Designing an antibody Fv against a bacterial DUF1844 domain-containing protein

Target sequence: MKKPSESAVDLKYLINHAISDMEITQSEYQQIMDMALSDGIIDQEEKALLAQFQEMISNGTVKRVRG

Starting Fv, with heavy and light chains each numbered sequentially: VH: EVHLVESGGALVKPGGSLKLSCAASGFTSNINSLSWVRQTPDKRLEWVATINLLLNLIYYPDSVKGQFTISRDNAKNTLYLQMSSLKSEDTAMYYCSIRKKIDKDYWGQGTSVTVSS VL: DVLMTQTPLSLPVSLGDQASISCKSSQSLLYYYGITDLEWYLQKPGQSPKLLVYKVSKRLSGVPDRFSGSGSGTDFTLKISRVEAEDLGTYYCFQSYKLTYAFGGGTKLEIK

Computed backbone of the complex, before any changes:
């Protein structure tokens, strides 16, 4: 079942906000993961967003920092 | 630094089409988003198109949805705005803008579009 | 759509005065975790807009500390503690709540 586009918009916005300075704190990372899991079921669009987010962290595009 | 130069602005008749270009030079890695913003003759600023590169998203306001198309040529470091079915309300100075980070904001000097009979 | 209303439309000052510019949104910009994406731009005559303040109150590098952004919810303010000639021009607030975008109508800061 497709989820409403509104929850995908929220995840996009939170990710965009957290990585906007190319840095992410542990708190911001956890907020993103909490939001992604709040629906109980992660749809295909949300899975793609999370995969892209994780790739940006792992390849160094977004750096982990202490908040 | 990033330098942006817009081009392609012209006088066009209502119903016409126009393609604007924005050439980017300098240090252009790690761009968050690319936008077109217009300034009407009364000096109001209106956002008209954005590519969010981090999320692969394209957004338009309802006022230009279906009328304007934003696109990018990575090889040429050039951002485009294709405009169709132009109306007098589309008369404005059109700026391109790049955000590399939330606090790294770059704008061009604008290109002028006039839609008039 | 979120409407952004700025007051005043024109703000005449003498150099050295304090200036205060108001921006009000048609709905709250407060998001989860305290996130509020509200920005201030300055456009000097003959120039393109330039970002001064992001996330309500954070100044860009190189922006003097006489600029102070504040507010929450629907009501936001940019204050300039002592206006200098380089501060003259038109100020715009800008919101990007949930990936929608809108500018305020502008406030022209000018000499009396």
């Amino acid at each position: 079942m497709k989820k409403p586009s509104e929850s995908a918009v929220d995840l996009k916005y939170l990710i965009n906000h957290a990585i906007s300075d190319m840095e992410i704190t542990q708190s911001e990372y956890q907020q993103i993961m909490d939001m992604a899991l709040s629906d109980g079921i992660i749809d295909q669009e949300e899975k793609a967003l999370l995969a892209q987010f994780q790739e940006m962290i792992s390849n160094g595009t977004v750096k982990r920092v202490r908040g | 630094e990033v330098h942006l130069v817009e081009s392609g602005g012209a006088l066009v008749k209502p119903g016409g089409s126009l393609k604007l270009s924005c050439a980017a030079s300098g240090f252009t890695s790690n761009i968050n988003s690319l936008s077109w913003v217009r300034q009407t003759p009364d000096k109001r600023l209106e956002w008209v198109a954005t590519i969010n590169l981090l999320l692969n998203l394209i957004y338009y306001p309802d006022s230009v949805k279906g009328q304007f198309t934003i696109s990018r040529d990575n090889a040429k470091n050039t951002l485009y705005l294709q405009m169709s079915s132009l109306k007098s309300e589309d008369t404005a100075m059109y700026y391109c803008s790049i955000r590399k980070k939330i606090d790294k904001d770059y704008w061009g000097q604008g290109t002028s579009v006039t839609v008039s009979s | 759509d979120v409407l952004m209303t700025q007051t005043p439309l024109s703000l005449p000052v003498s150099l050295g005065d304090q200036a205060s510019i108001s921006c009000k949104s048609s709905q709250s910009l407060l998001y989860y975790y305290g996130i509020t994406d509200l920005e201030w731009y300055l456009q000097k005559p003959g120039q393109s807009p330039k970002l001064l303040v992001y996330k309500v109150s954070k100044r860009l590098s190189g922006v003097p500390d006489r600029f102070s952004g504040s507010g929450s919810g629907t009501d936001f303010t940019l204050k300039i503690s002592r206006v200098e000639a380089e501060d003259l021009g038109t100020y715009y607030c800008f919101q990007s709540y949930k990936l929608t975008y809108a500018f305020g109508g502008g406030t022209k800061l000018e000499i009396k």

All structures and binding changes described here are computed predictions, not laboratory measurements.

1. Heavy Leu54, in CDR-H2, rests against the target's Ile19, Met22 and Met56, and its backbone hydrogen-bonds to Gln52. What happens with glutamine in its place? The edit is predicted to be neutral, so the parent sequence, meaning the best design so far, stays. Glutamine loses the hydrogen bond but meets the same nonpolar residues, probably through the hydrocarbon stretch of its side chain.

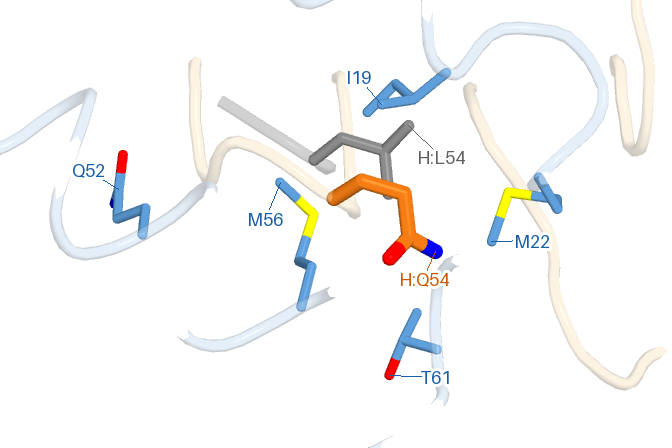
Glutamine in place of heavy Leu54 near target Ile19, Met22, Gln52 and Met56, with the old side chain gray, the new one orange and target residues blue. The close-ups each come from a single predicted structure, whose polar contacts are dashed; the description keeps to bonds found in a majority of the models.

2. Light Tyr97, in CDR-L3, only grazes the target's Tyr13. What does glycine in its place do? Predicted binding is greatly reduced, and the edit is dropped. The complex can no longer be modelled with confidence. So faint a contact hardly explains this; the tyrosine may instead support the loop, which a flexible glycine could loosen.

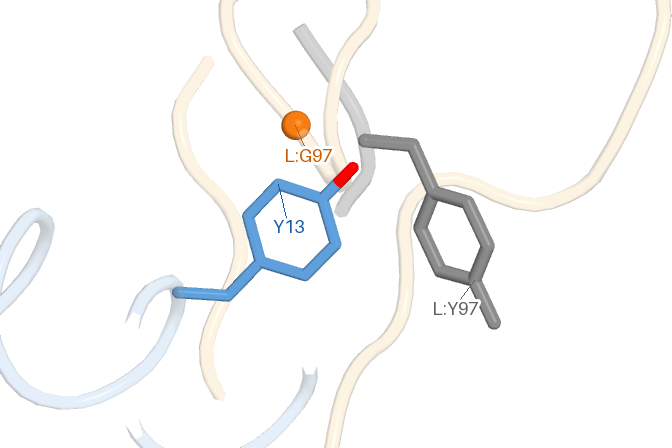
Glycine in place of light Tyr97, beside target Tyr13.

3. In CDR-H3, heavy Ile102 lies against the target's Ser20, and their backbones share a hydrogen bond. How does tyrosine in place of Ile102 fare? Predicted binding is essentially unchanged, and the parent sequence stays. The tyrosine makes no lasting contact, and light Tyr31 leaves target Met35. However, heavy Leu55 gains a backbone hydrogen bond to target Gln52, and light Lys98 a salt bridge to target Glu6, which may offset the losses.

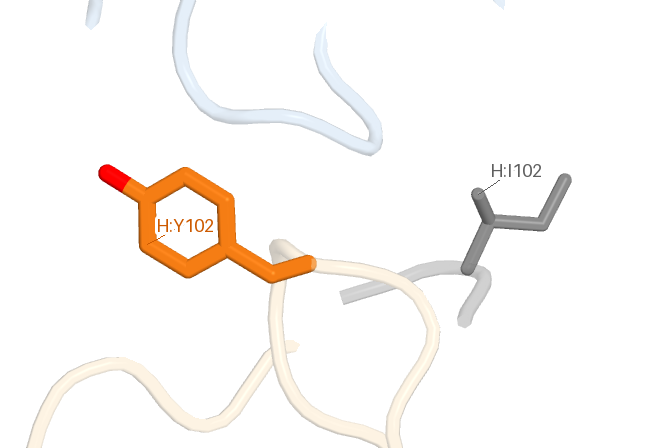
Tyrosine in place of heavy Ile102, with the old binder laid onto the new pose and no target residue close enough to draw.

4. What follows from glycine in place of light Ile35, a CDR-L1 residue that nestles against the target's Tyr13 and His17? This design is predicted to bind far more weakly and is set aside. No reliable pose emerges, so its contacts are unknown. Removing the side chain probably leaves both target rings without a nonpolar partner and makes the loop more mobile.

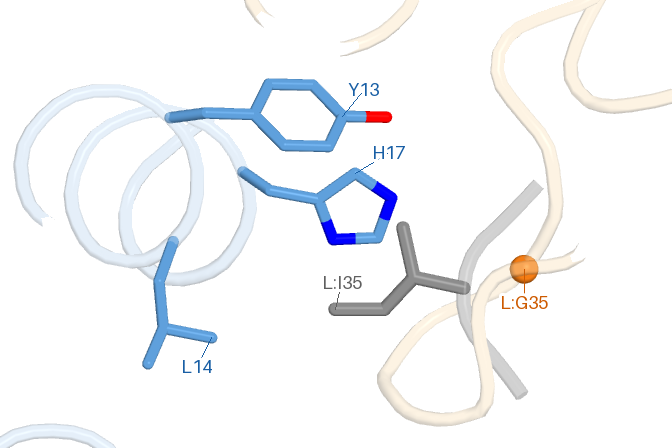
Glycine in place of light Ile35, near target Tyr13, Leu14 and His17.

5. Light Ser96, in CDR-L3, makes only glancing contact with the target's Tyr13. Does proline in its place change anything? The predicted effect is negligible, and the edit is not kept. Proline brushes Tyr13 just as lightly, while light Asp37 stops packing on that ring and light Leu99 leaves target Asn16. The loop apparently tolerates a stiffer backbone here.

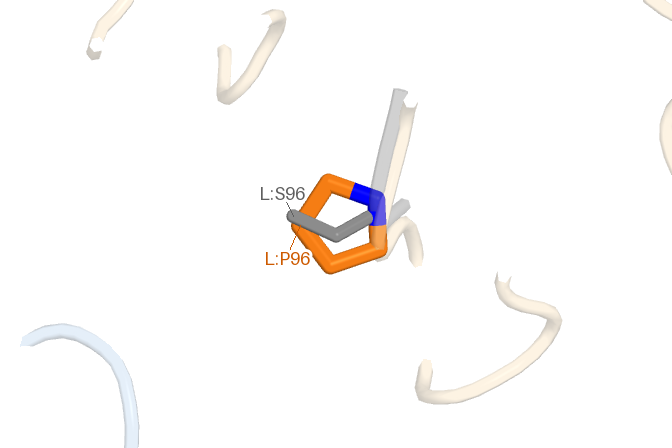
Proline in place of light Ser96, with no target residue close enough to draw.

6. What about serine in place of heavy Asn56, a CDR-H2 residue just within reach of the target's Gln52? This edit is predicted to be neutral, leaving the parent sequence as it is. Serine has the same marginal contact, which suggests that neither small polar side chain contributes much.

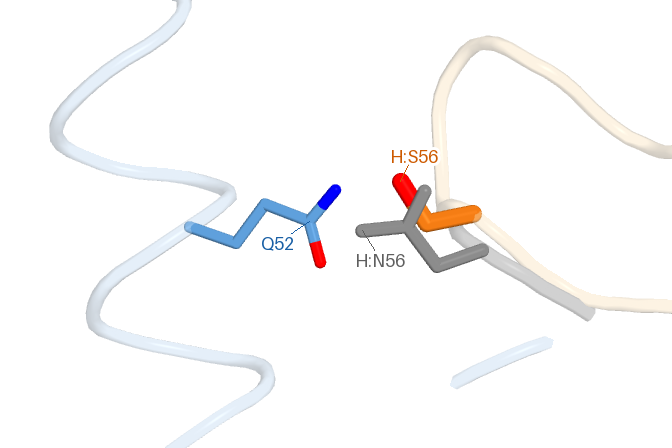
Serine in place of heavy Asn56, near target Gln52.

7. Heavy Asn32, in CDR-H1, hydrogen-bonds to the backbone of the target's Ser20. What comes of phenylalanine in its place? Predicted binding is improved, and this design becomes the parent sequence. The hydrogen bond is gone, but the ring settles against target Asn16, Ile19 and Ser20. Covering this partly nonpolar patch at the end of a helix is probably worth more than an exposed polar bond for which water competes.

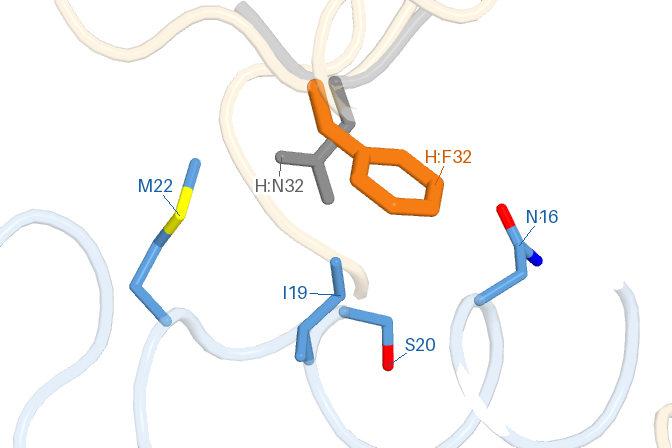
Phenylalanine in place of heavy Asn32, among target Asn16, Ile19, Ser20 and Met22.

8. In the current parent sequence, heavy Leu55 of CDR-H2 touches the target's Asn16 and Leu49. How does valine in place of Leu55 compare? The design is predicted to bind more tightly, and valine is carried forward. It keeps those contacts, adds target Lys12 and Ile15, and forms a backbone hydrogen bond to Lys12. The backbones of heavy Leu53 and Leu54 also bond to target Gln52. Heavy Phe32 trades target Asn16 for Met22, which heavy Leu54 releases, and light Tyr31 loses a bond to the backbone of target Asp10. The shorter side chain seems to let CDR-H2 sit closer to the target's helices.

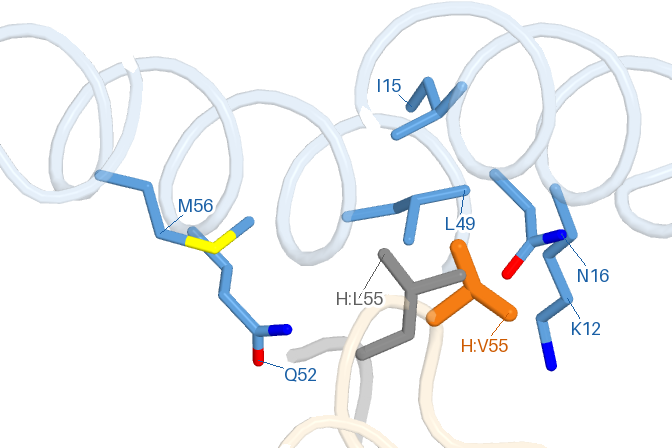
Valine in place of heavy Leu55, among target Lys12, Ile15, Asn16, Leu49 and Gln52.

9. Light Tyr33, in CDR-L1, lies against the target's Leu14 and Gln31. What is the effect of leucine in its place? The predicted effect is strongly negative, so tyrosine stays. Leucine still meets Gln31 but no longer Leu14. Nonpolar character alone appears insufficient, and spanning these helical residues probably takes the length and flat face of a ring.

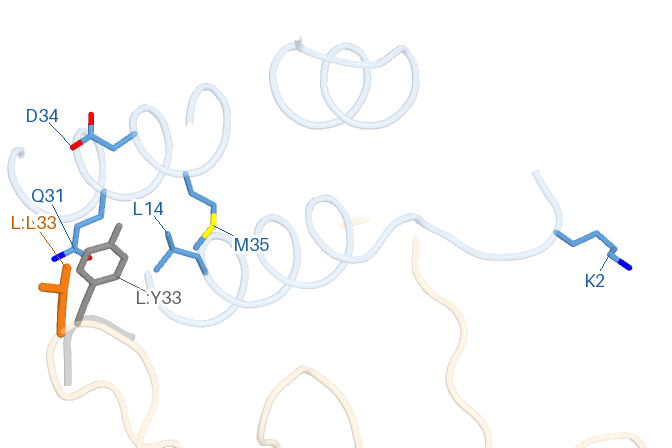
Leucine in place of light Tyr33, near target Leu14, Gln31 and Met35.

10. Its neighbor, light Tyr32, leans on the target's Met35. Does phenylalanine in place of Tyr32 make a difference? Predicted binding is about the same, and the edit is not adopted. The ring still meets Met35, and light Tyr31 picks up target Leu14. Methionine packs well against aromatic rings, so the hydroxyl is probably dispensable.

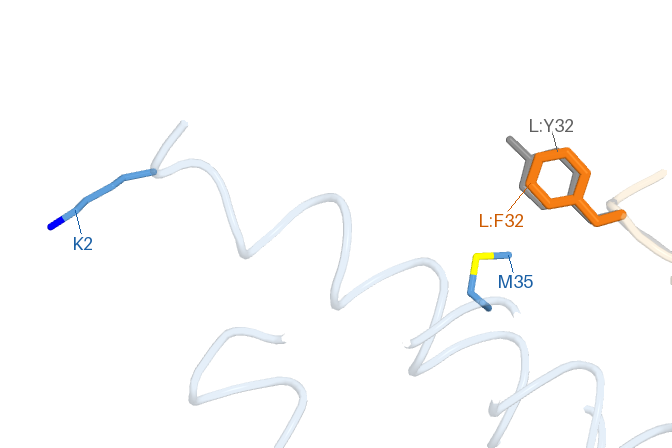
Phenylalanine in place of light Tyr32, near target Lys2 and Met35.

11. Heavy Leu54 now contacts the target's Ile19 and Met56 and has its backbone bond to Gln52. What does isoleucine in place of Leu54 bring? The edit is predicted to be beneficial and joins the parent sequence. Isoleucine keeps the same contacts, while heavy Phe32 gains packing against target Asn16 and Ile19. Since glutamine was tolerated here earlier, the gain probably reflects shape more than oiliness: branching near the backbone may help the neighboring ring settle.

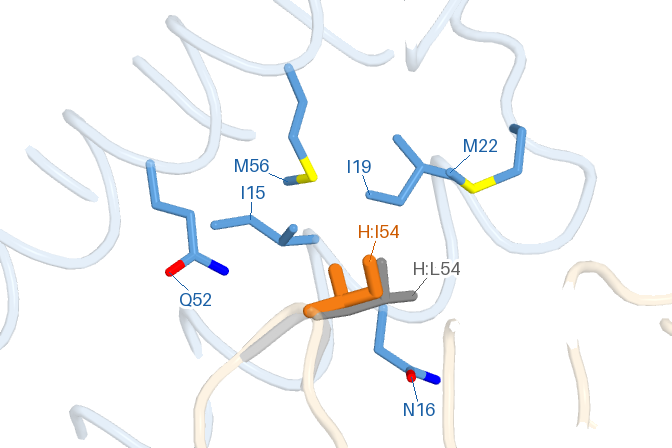
Isoleucine in place of heavy Leu54, among target Asn16, Ile19, Met22, Gln52 and Met56.

12. Heavy Ile102 at this stage touches the target's Ser20 and Asp21 and retains its backbone bond to Ser20. What happens with arginine in its place? Predicted binding is sharply reduced, and isoleucine stays. Arginine keeps both interactions with Ser20 but loses Asp21, forming no salt bridge, and light Lys98 leaves target Val9. These small changes do not explain the drop, since tyrosine gave up more without penalty. An unpaired charge close to heavy Lys100 and Lys101 may be the cause.

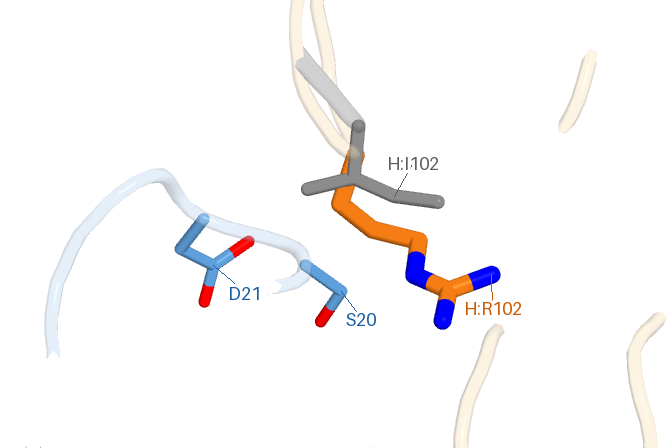
Arginine in place of heavy Ile102, near target Ser20 and Asp21.

13. What of proline in place of heavy Ile54, which sits on the target's Ile19 and Met56 and bonds through its backbone to Gln52? The edit is predicted to be highly deleterious and is discarded. Proline keeps the nonpolar contacts but loses the hydrogen bond. Heavy Leu53 also loses its bond to target Gln52, heavy Asn52 its bond to target Asn16, and heavy Phe32 its contact with target Met22. Glutamine lost the bond at position 54 harmlessly, so wider distortion of the loop by proline's rigid ring is the likelier reason.

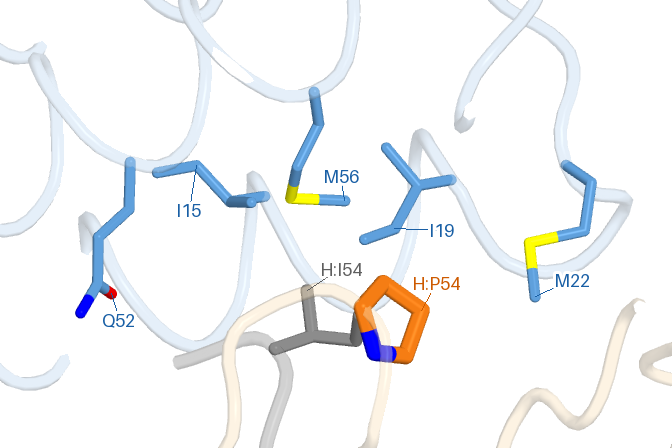
Proline in place of heavy Ile54, near target Ile19, Gln52 and Met56.

14. Light Lys98, in CDR-L3, runs along the target's Val9 and Tyr13 and forms a salt bridge with Asp10. How does arginine in its place perform? The predicted effect is neutral, and lysine is retained. Arginine reproduces both the packing and the salt bridge, so either long, positively charged side chain seems to serve.

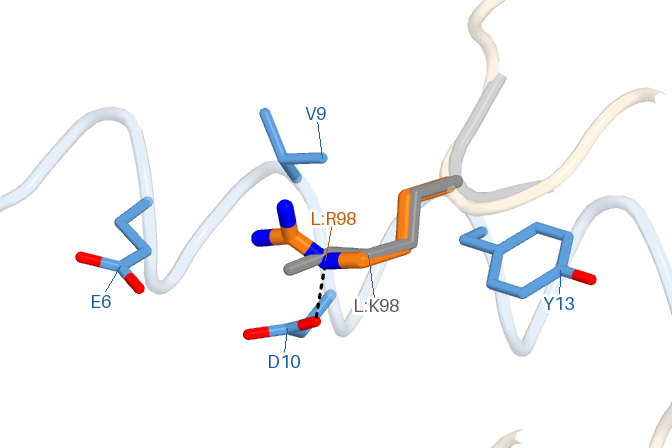
Arginine in place of light Lys98, near target Glu6, Val9, Asp10 and Tyr13.

15. And aspartate in place of light Lys98, with those same target partners, Val9, Asp10 and Tyr13? The design is predicted to bind more weakly and is not kept. The packing and salt bridge disappear, a negative charge now sits near Asp10, and light Tyr31 no longer packs on that residue. Repulsion and shorter reach probably both contribute.

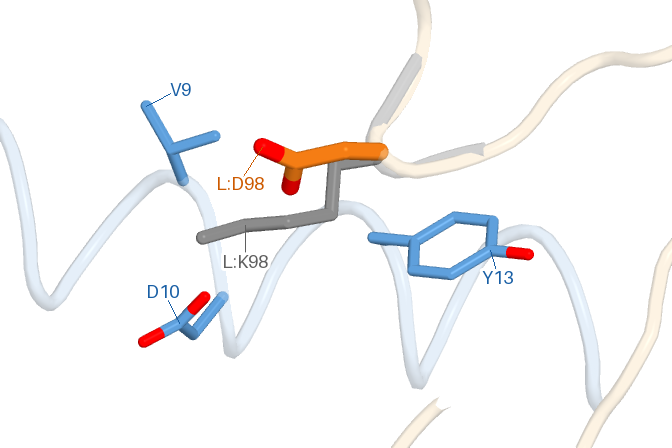
Aspartate in place of light Lys98, near target Val9, Asp10 and Tyr13.

16. Heavy Leu57, in CDR-H2, just skims the target's Lys12. What results from lysine in its place? Predicted binding is reduced, so leucine stays. The new positive charge lies close to Lys12, the backbones of heavy Val55 and Asn56 lose their hydrogen bonds to that residue, and Val55 leaves target Ile15. Repulsion at the edge of the interface plausibly disturbs the neighboring contacts.

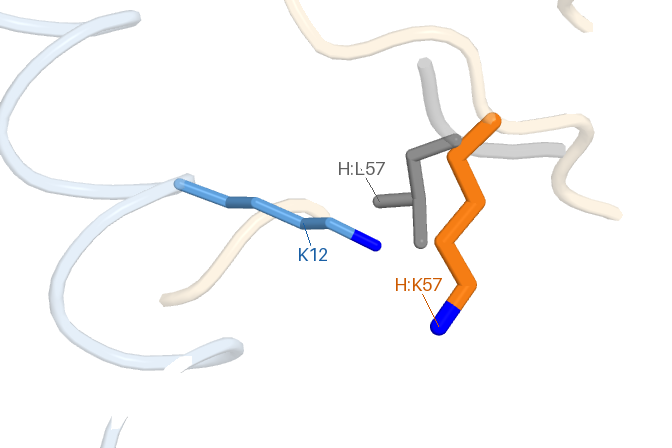
Lysine in place of heavy Leu57, beside target Lys12.

The best design overall carries heavy-chain edits only: phenylalanine in place of Asn32, isoleucine in place of Leu54 and valine in place of Leu55. It is predicted to bind far more tightly than the starting Fv, and its interface is modelled with confidence.

Final sequence: VH: EVHLVESGGALVKPGGSLKLSCAASGFTSNIFSLSWVRQTPDKRLEWVATINLIVNLIYYPDSVKGQFTISRDNAKNTLYLQMSSLKSEDTAMYYCSIRKKIDKDYWGQGTSVTVSS VL: DVLMTQTPLSLPVSLGDQASISCKSSQSLLYYYGITDLEWYLQKPGQSPKLLVYKVSKRLSGVPDRFSGSGSGTDFTLKISRVEAEDLGTYYCFQSYKLTYAFGGGTKLEIK

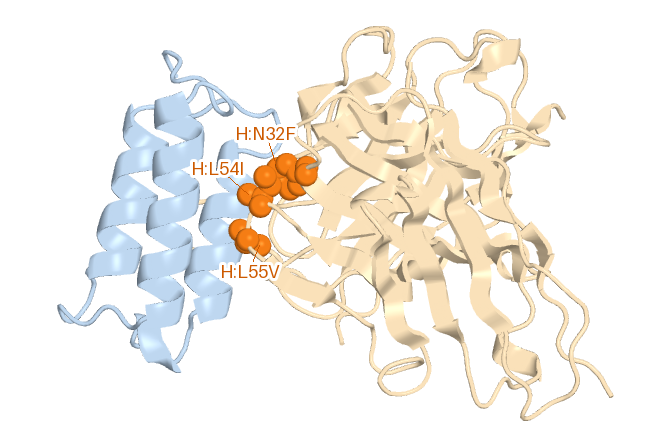
The whole final complex, with the target pale blue, the binder pale orange and the side chains that differ from the start as orange spheres.

The predictions favor a binder that grips the target's helix from Val9 to Ile19 and the loop just after it. On the heavy chain, they favor an aromatic ring at position 32 over target Asn16, Ile19, Ser20 and Met22. They also favor nonpolar side chains branched near the backbone: isoleucine at 54 against target Ile19 and Met56, and valine at 55 against target Lys12, Ile15 and Leu49. The backbone of this loop should remain free to hydrogen-bond with target Lys12 and Gln52.

On the light chain, the predictions favor keeping Tyr33 against target Leu14 and Gln31, Ile35 against target Tyr13 and His17, and Tyr97 despite its slight contact. Position 98 suits lysine or arginine opposite target Asp10, and position 32 accepts tyrosine or phenylalanine on target Met35. Light Tyr31 and Asp37 supply hydrogen bonds, the former to target Asp10 and the latter to target Tyr13 and His17, though neither was varied.

The predictions disfavor glycine at light 35 or 97, leucine at light 33, proline at heavy 54, arginine at heavy 102, and any charge that matches the one facing it on the target's Asp10 or Lys12.